The site on this target set a mixed chemical problem. Several large aromatic side chains crowded together on its helices, offering broad, greasy surfaces, but the same patch also held acidic residues, exposed backbone groups and a heavy load of arginine. A binder therefore had to cover the rings without stranding the polar groups beside them, and had to place its own charges with care. The target was a DUF6932 family protein from Geodermatophilaceae, and the binder was a small helical protein of 94 residues. Structures and binding changes alike were computed by a model that judged predicted interfaces; nothing here was measured in a laboratory.

Target sequence: MVLDEPPRDVGEWQQAAAALREVVPVCAAWLGGSFLSETLEPNDIDCVWVVDEGLLNTARADPETRRYLSLFANGLIRQDDMRVDCSILPWRPRPGIEMEDARDQEYAMWRGYWDDFWQRVRNGPKGAPRTTADALPRRGYVEVVLDGFPE
Starting binder sequence: ERKYGYTPEEARELVRETYAFVMSRERPSDHQEFNALGALYDYGSYLPLEESKEIIRSFAKKFQSDYTPFMLRFLLEHMPGKEGYEDLYRELLQ

Predicted complex (target, then binder):
């Protein structure tokens, strides 16, 4: 084992994180899937980038940045050669505010998708559809704090 | 006219490319599902209505997680032009 070289998929994740942080602060990355696995064979790193909604919208004001961010958010990421399978979760915590706005409901839904359903251990083969029978116990995900969460 | 920096034609192209990519996968990932439904939420209204409906029907068959009906319900209740999708909502979600 070469101790001074990260696995290829980790190196690509580090490059992706650095590239994203050039255009917008990134609160944290949530890492799941093969990143957590001791079974080792390189799969795509399964990553959710947590980005403050206000800062994300501000970054989108620049057309080049907007196009670049859409590669993370809208599925035009290089798929067969990229070891990072990823999405952006716009961070929108609103303590003490009732969830009557469609954007609040959307946030709660996607937060639940990633924060609960995604982290479940699958009972079936890799890539099988997720079911409510999955995930007891939950495998979890790793949160890597990058630029931190605004107050 | 601008939506996250795309012209209407670029937005239509994005949705159509996302559709083709998702349908090419035997088992789309959770990210591919999330990103595809997000693209429809943001840009589906730029497509002819019946094309957008057919894409949604295809995704309803392709994405088979227990969470998928919840996401489709949210999409059809909240996307721009949602009034045009009421028949599809009843078809897929009763």
């Amino acid at each position: 084992m070469v101790l001074d070289e990260p696995p290829r998929d980790v190196g690509e994740w580090q490059q992706a994180a650095a590239a994203l942080r050039e255009v917008v602060p990134v609160c944290a990355a949530w890492l799941g899937g093969s990143f957590l696995s001791e079974t080792l064979e390189p799969n795509d790193i399964d990553c959710v980038w947590v980005v403050d909604e206000g800062l994300l919208n501000t970054a989108r004001a620049d057309p080049e940045t907007r196009r670049y961010l859409s590669l993370f958010a809208n599925g035009l990421i290089r798929q067969d050669d990229m070891r990072v399978d990823c999405s952006i979760l716009p961070w929108r915590p609103r303590p003490g505010i009732e969830m009557e706005d469609a954007r609040d409901q959307e946030y709660a839904m996607w937060r639940g998708y990633w924060d609960d359903f995604w982290q479940r251990v699958r009972n079936g083969p890799k890539g099988a559809p997720r079911t409510t029978a999955d995930a007891l116990p939950r495998r979890g995900y790793v949160e890597v704090v990058l630029d931190g969460f605004p107050e | 006219e601008r939506k996250y920096g795309y012209t209407p034609e670029e937005a239509r192209e994005l949705v159509r490319e996302t559709y083709a990519f998702v349908m090419s996968r035997e088992r789309p990932s959770d990210h591919q599902e999330f990103n595809a439904l997000g693209a429809l939420y943001d840009y589906g209204s730029y497509l002819p209505l019946e094309e957008s409906k057919e894409i949604i029907r295809s995704f309803a068959k392709k994405f088979q997680s227990d969470y998928t009906p919840f996401m489709l319900r949210f999409l059809l209740e909240h996307m721009p032009g949602k009034e045009g999708y009421e028949d599809l909502y009843r078809e897929l979600l009763q």

In the starting model, the binder's helix 2 ran through the middle of the interface. Its D30, H31, F34 and N35 faced target residues that included D46, S87, Y113 and W114. Helix 1 lay near N74 and the neighboring loop, while helix 4 reached W110, M109 and F117. Each variant below was compared with the baseline, meaning the best design up to that point.

The first variant carried the swap D30H, at the start of helix 2. It was predicted to be advantageous, by a clear margin, and became the new baseline. D30 had formed salt bridges with the target's R122 and R130, and its backbone had hydrogen-bonded to Y113. H30 gave up both salt bridges, hydrogen-bonded to Y113 and packed against Y113, W114 and F117. An aromatic imidazole probably suited this ring-rich corner better than a carboxylate did, although the whole binder also shifted, so the local contacts may not be the full story.

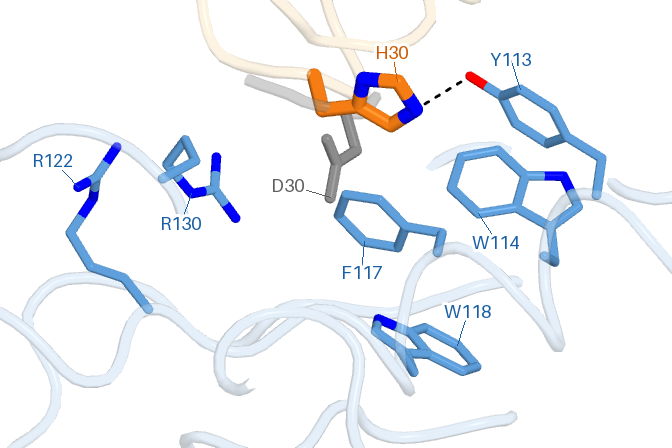
D30H, with the old side chain in gray, the new one in orange and target residues including Y113, W114, F117, R122 and R130 in blue. Only one of the repeated predictions is pictured each time, with dashes for its possible hydrogen bonds; a bond that most other predictions lack is treated as absent in the text.

Next came F34T, one helical turn further along helix 2. Predicted affinity was higher than the baseline's, and T34 was carried forward. F34 had packed on the target's S87, W110, Y113 and W114. The smaller threonine kept the three aromatic neighbors, lost S87 and added a hydrogen bond to Y113. A likely reason is that a compact side chain with a hydroxyl could touch the rings and also satisfy a polar partner, which phenylalanine could not.

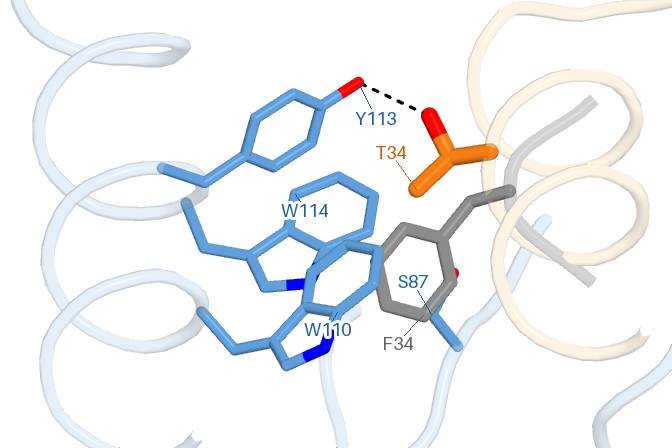
F34T, shown beside the target's S87, W110, Y113 and W114.

The following variant tested N35Y, also in helix 2. It was predicted to be severely damaging, so the baseline kept N35. That asparagine side chain had hydrogen-bonded to S87 and to the backbone of A73 and C86, while packing on N74 and S87. Y35 packed only on A73 and N74, with none of those hydrogen bonds, and the binder's pose moved. The loss of the amide's polar contacts probably mattered, and the bulk of the ring may have added to the trouble.

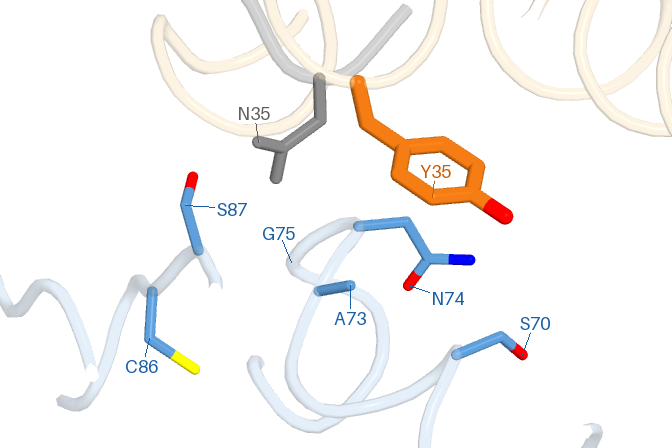
N35Y, shown with target residues including A73, N74, C86 and S87.

In the variant with Y41W, near the end of helix 2, the swap was predicted to be tolerated, with affinity about level with the baseline. It was not adopted. Y41 had hydrogen-bonded to the target's E106 and packed on it. W41 did both and also reached M109. Elsewhere, the binder's E10 lost its salt bridge with R66, and Y67 lost its packing on F117. One large aromatic had replaced another and kept the main partner, which fits the small net effect.

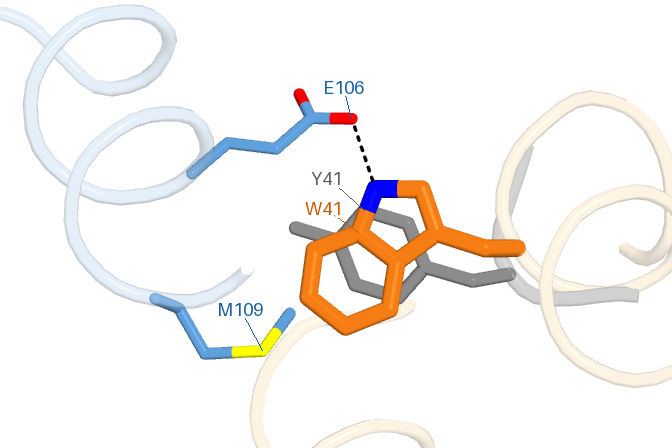
Y41W, shown beside the target's E106 and M109.

E10I moved attention to helix 1. The swap was predicted to diminish binding, and the baseline stayed as it was. E10 had formed a salt bridge with the target's R66; I10 merely packed against that arginine. Replacing a negative charge with a greasy side chain beside a positive one was probably a poor exchange, even though E13 picked up a salt bridge with R67 in this model.

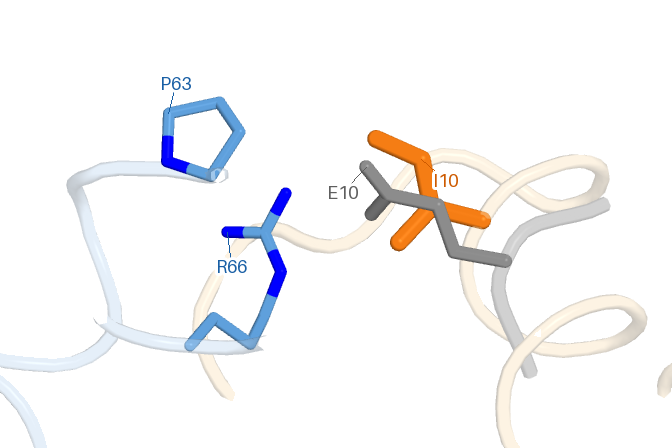
E10I, shown beside the target's P63 and R66.

Another swap at position 35, N35I, was predicted to be severely damaging and was dropped. The model could not settle on a trustworthy placement for this complex, so there were no new contacts to compare. What could be said is that isoleucine has no group able to replace the hydrogen bonds N35 made to S87 and to the backbone of A73 and C86.

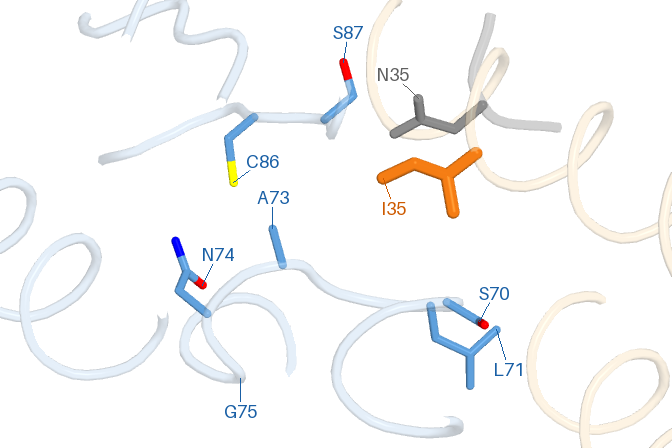
N35I, shown with target residues including N74, C86 and S87.

T34V revisited the threonine in helix 2. Predicted affinity was far lower, and T34 remained in the baseline. This was an informative comparison, because valine is close to threonine in size but lacks its hydroxyl. V34 still packed on the target's W110, Y113 and W114, yet the hydrogen bond to Y113 was gone. That pointed to the hydroxyl as an important part of threonine's value here, though Y41 also lost its hydrogen bond to E106.

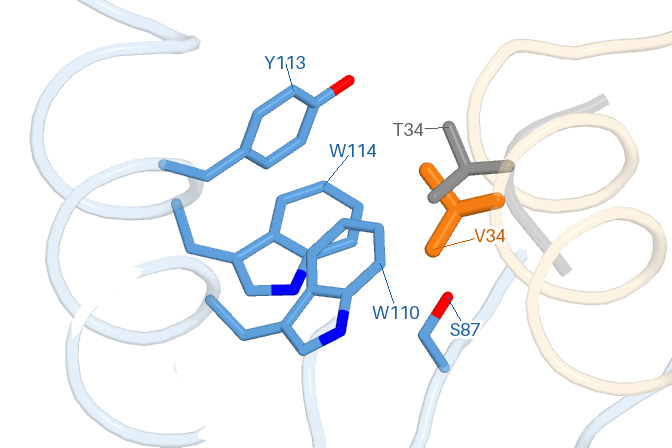
T34V, shown beside the target's S87, W110, Y113 and W114.

With D66S, in the loop before helix 4, the predicted loss of affinity was again large, and D66 was retained. The contacts did not explain it directly: neither D66 nor S66 held a steady contact with the target in these two models. The target's R122 and K126 lay in this region, so removing a negative charge may have weakened a longer-range attraction, but that remained a guess. Y41 also exchanged its hydrogen bond with E106 for packing on M109.

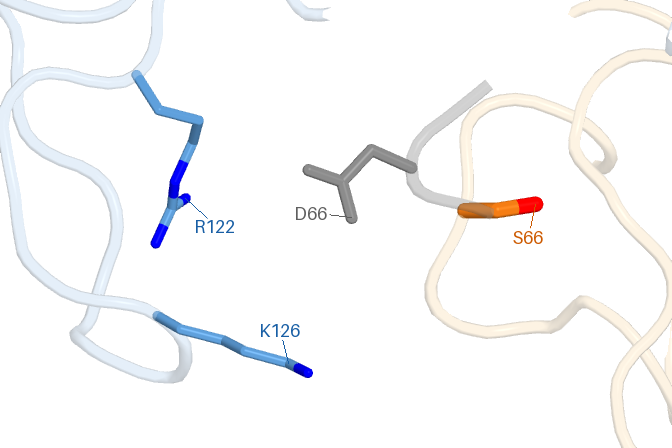
D66S, shown with the target's R122 and K126.

F21V, in helix 1, was predicted to be damaging, and the baseline was unchanged. F21 had packed on the target's G75 and L76, whereas V21 reached only L76. The smaller side chain probably covered less of this nonpolar stretch. Two contacts farther away, Y4 with R60 and M71 with M109, disappeared as well.

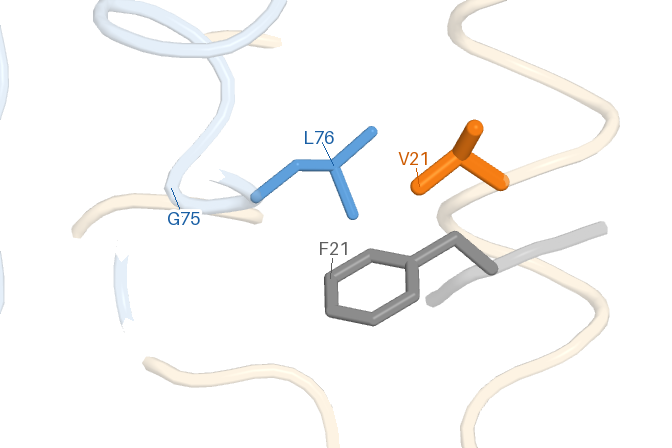
F21V, shown beside the target's G75 and L76.

At position 35 once more, N35F was predicted to diminish binding, though less drastically than the tyrosine or isoleucine had. The baseline kept its asparagine. F35 packed on the target's A73 and N74 but lost the contact with S87 and every hydrogen bond N35 had made. As with the two earlier swaps here, a side chain without the amide appeared unable to meet the polar demands of this spot.

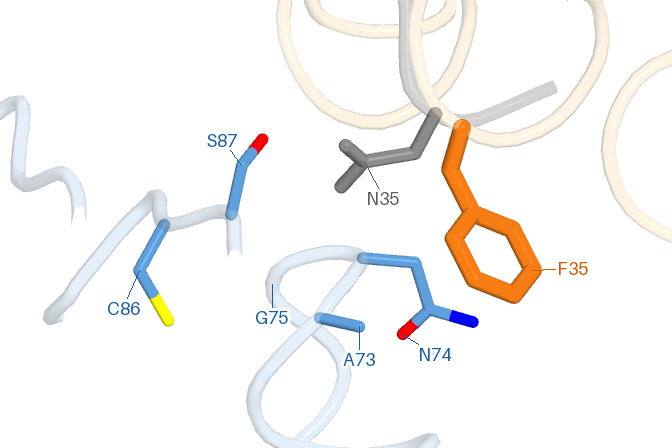
N35F, shown with target residues including A73, N74, C86 and S87.

T18V, in helix 1, gave a predicted affinity clearly higher than the baseline's, and V18 was carried forward. T18 had made only fleeting contact with the target's N74 and L76, while V18 packed properly on L76. Nonpolar against nonpolar was the probable gain, and no hydrogen bond from T18 was sacrificed. Nearby, L14 gained L71 and F21 gained I77, although E10 lost its salt bridge with R66.

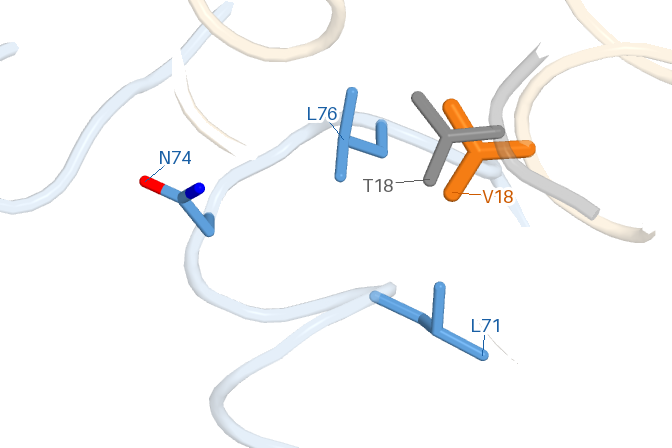
T18V, shown beside the target's L71, N74 and L76.

The next variant, T34Y, returned to helix 2. It was predicted to be severely damaging, so threonine stayed. Y34 packed on the target's S87, W110 and W114 but lost both its packing on Y113 and its hydrogen bond there. Tyrosine does carry a hydroxyl, so having one was evidently not enough; its much larger ring probably fitted badly. The pose shifted too, and binder contacts with R60 and R66 were lost.

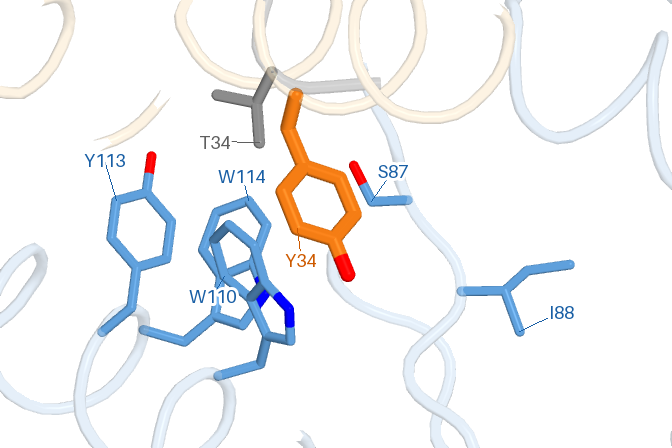
T34Y, shown with target residues including S87, W110, Y113 and W114.

M71F, in helix 4, was predicted to be tolerated, leaving affinity essentially where it was, and the baseline retained M71. The methionine had packed on the target's W110 and Y113. F71 kept both and added M109. Both side chains are large and nonpolar, which probably explains why either served.

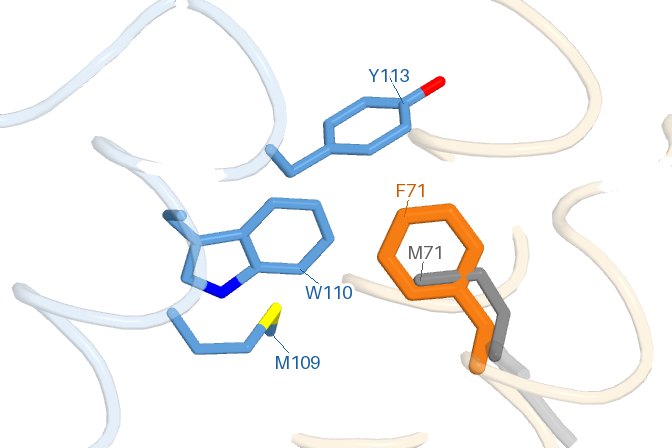
M71F, shown beside the target's M109, W110 and Y113.

G84K, in helix 5, made no appreciable difference to predicted binding and was not carried forward. Neither the glycine nor the lysine had a steady contact with the target, so a neutral result was unsurprising. The position seemed to lie outside the working interface.

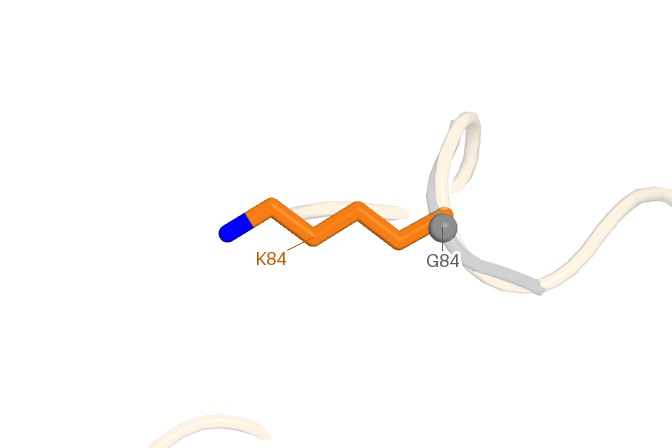
G84K, a position with no target residue close enough to be drawn.

G38K, back in helix 2, was predicted to lower affinity, and glycine stayed in the baseline. G38 had only grazed the target's W110, while K38 packed on it. That extra contact evidently did not pay for itself, perhaps because a long, charged side chain was hard to accommodate there. In helix 1, meanwhile, L14 lost L71 and V18 traded L76 for N74.

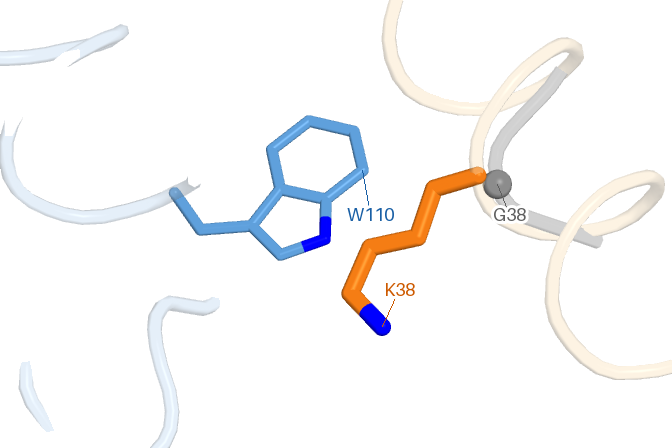
G38K, shown beside the target's W110.

F74W, in helix 4, was another swap predicted to be neutral, and the baseline kept F74. The phenylalanine had packed on the target's M109; W74 kept that contact and spread onto Q105 and E106. The larger ring touched more of the target without any predicted benefit, perhaps because much of the added contact was with polar residues.

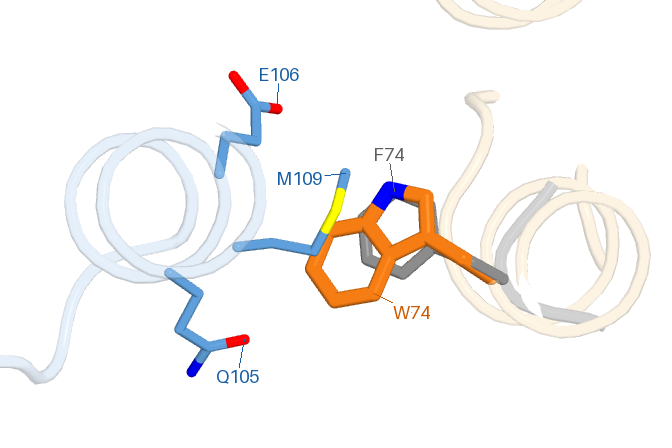
F74W, shown beside the target's Q105, E106 and M109.

E10D kept the negative charge at position 10 of helix 1 but shortened the side chain. It was predicted to be damaging, and E10 was retained. The local contacts pointed the other way: E10 had scarcely met the target's R66 in this baseline, whereas D10 formed a salt bridge with it. Y6, however, lost its hydrogen bonds to S70 and to the backbone of R66, and L14 lost its packing on S70. Those losses may have outweighed the new salt bridge.

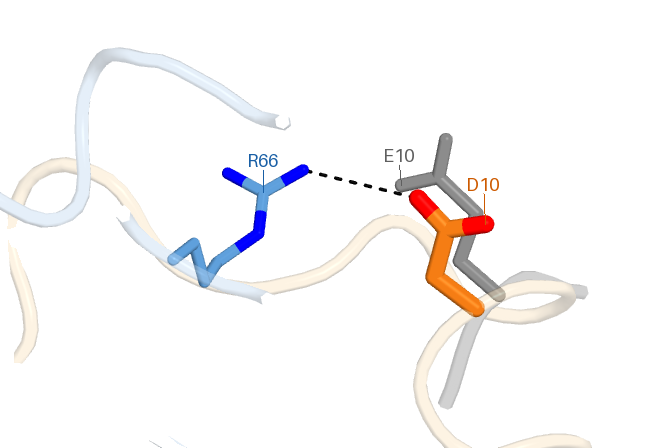
E10D, shown beside the target's R66.

H31T, in helix 2, was predicted to diminish binding, and the histidine remained. H31 had hydrogen-bonded to the target's D46 and S87 while packing on D85, C86, W114 and W118. T31 kept only the packing on D85 and C86. The shorter side chain, with no aromatic ring, probably could not serve the polar residues and the tryptophans together.

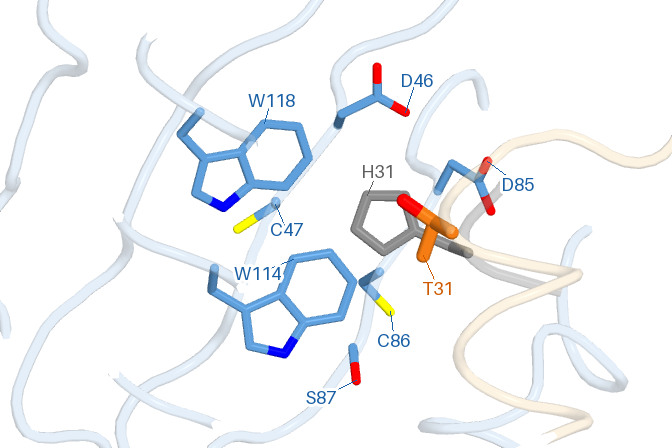
H31T, shown with target residues including D46, S87, W114 and W118.

The overall best design was therefore the baseline set by T18V, which combined D30H, F34T and T18V. Its predicted affinity was far higher than that of the starting binder, and its modelled interface was a confident one.

Final binder sequence: ERKYGYTPEEARELVREVYAFVMSRERPSHHQETNALGALYDYGSYLPLEESKEIIRSFAKKFQSDYTPFMLRFLLEHMPGKEGYEDLYRELLQ

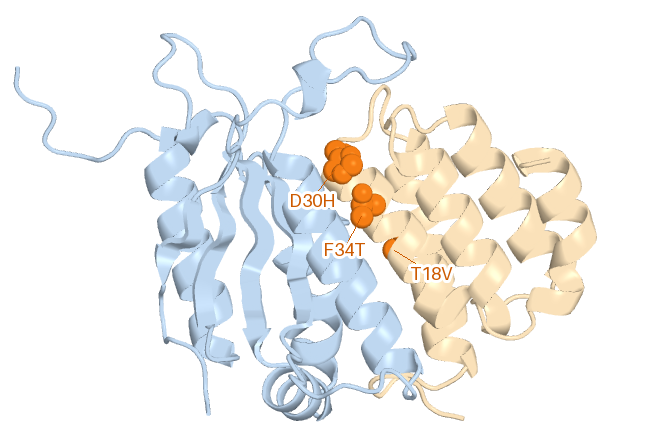
The whole final complex, with the target in pale blue, the binder in pale orange and the side chains changed from the start as orange spheres.

Taken together, the predictions favored a binder whose helix 2 carried the center of the interface with side chains that were both compact and polar. Position 35 wanted asparagine, whose amide served S87 and nearby backbone groups; tyrosine, isoleucine and phenylalanine all fell short. Position 34 wanted threonine, small enough for the space among W110, Y113 and W114 and able to hydrogen-bond to Y113. Valine lacked the hydroxyl, and the larger phenylalanine and tyrosine did worse. Histidine was favored at position 31, where it joined D46 and S87 to the tryptophans, and at position 30, near Y113, W114 and F117. The case at 30 rested on a single swap that also moved the pose.

Helix 1 wanted nonpolar side chains against the L76 stretch: valine at 18 and the fuller phenylalanine at 21. At position 10, near R66, glutamate was preferred to both isoleucine and aspartate, though the reason for the second preference was unclear. Aspartate at 66 was strongly preferred to serine, and in the final model it formed a salt bridge with R130. Positions 41, 71 and 74 accepted the alternative large side chains tried there, so they offered room for variation rather than clear gains.

The predictions also advised against some tempting moves: giving up hydrogen bonds for grease at 34 or 35, placing lysine at 38, and treating each added contact as an improvement. K38, W74 and D10 all gained contact with the target, and none was predicted to bind better.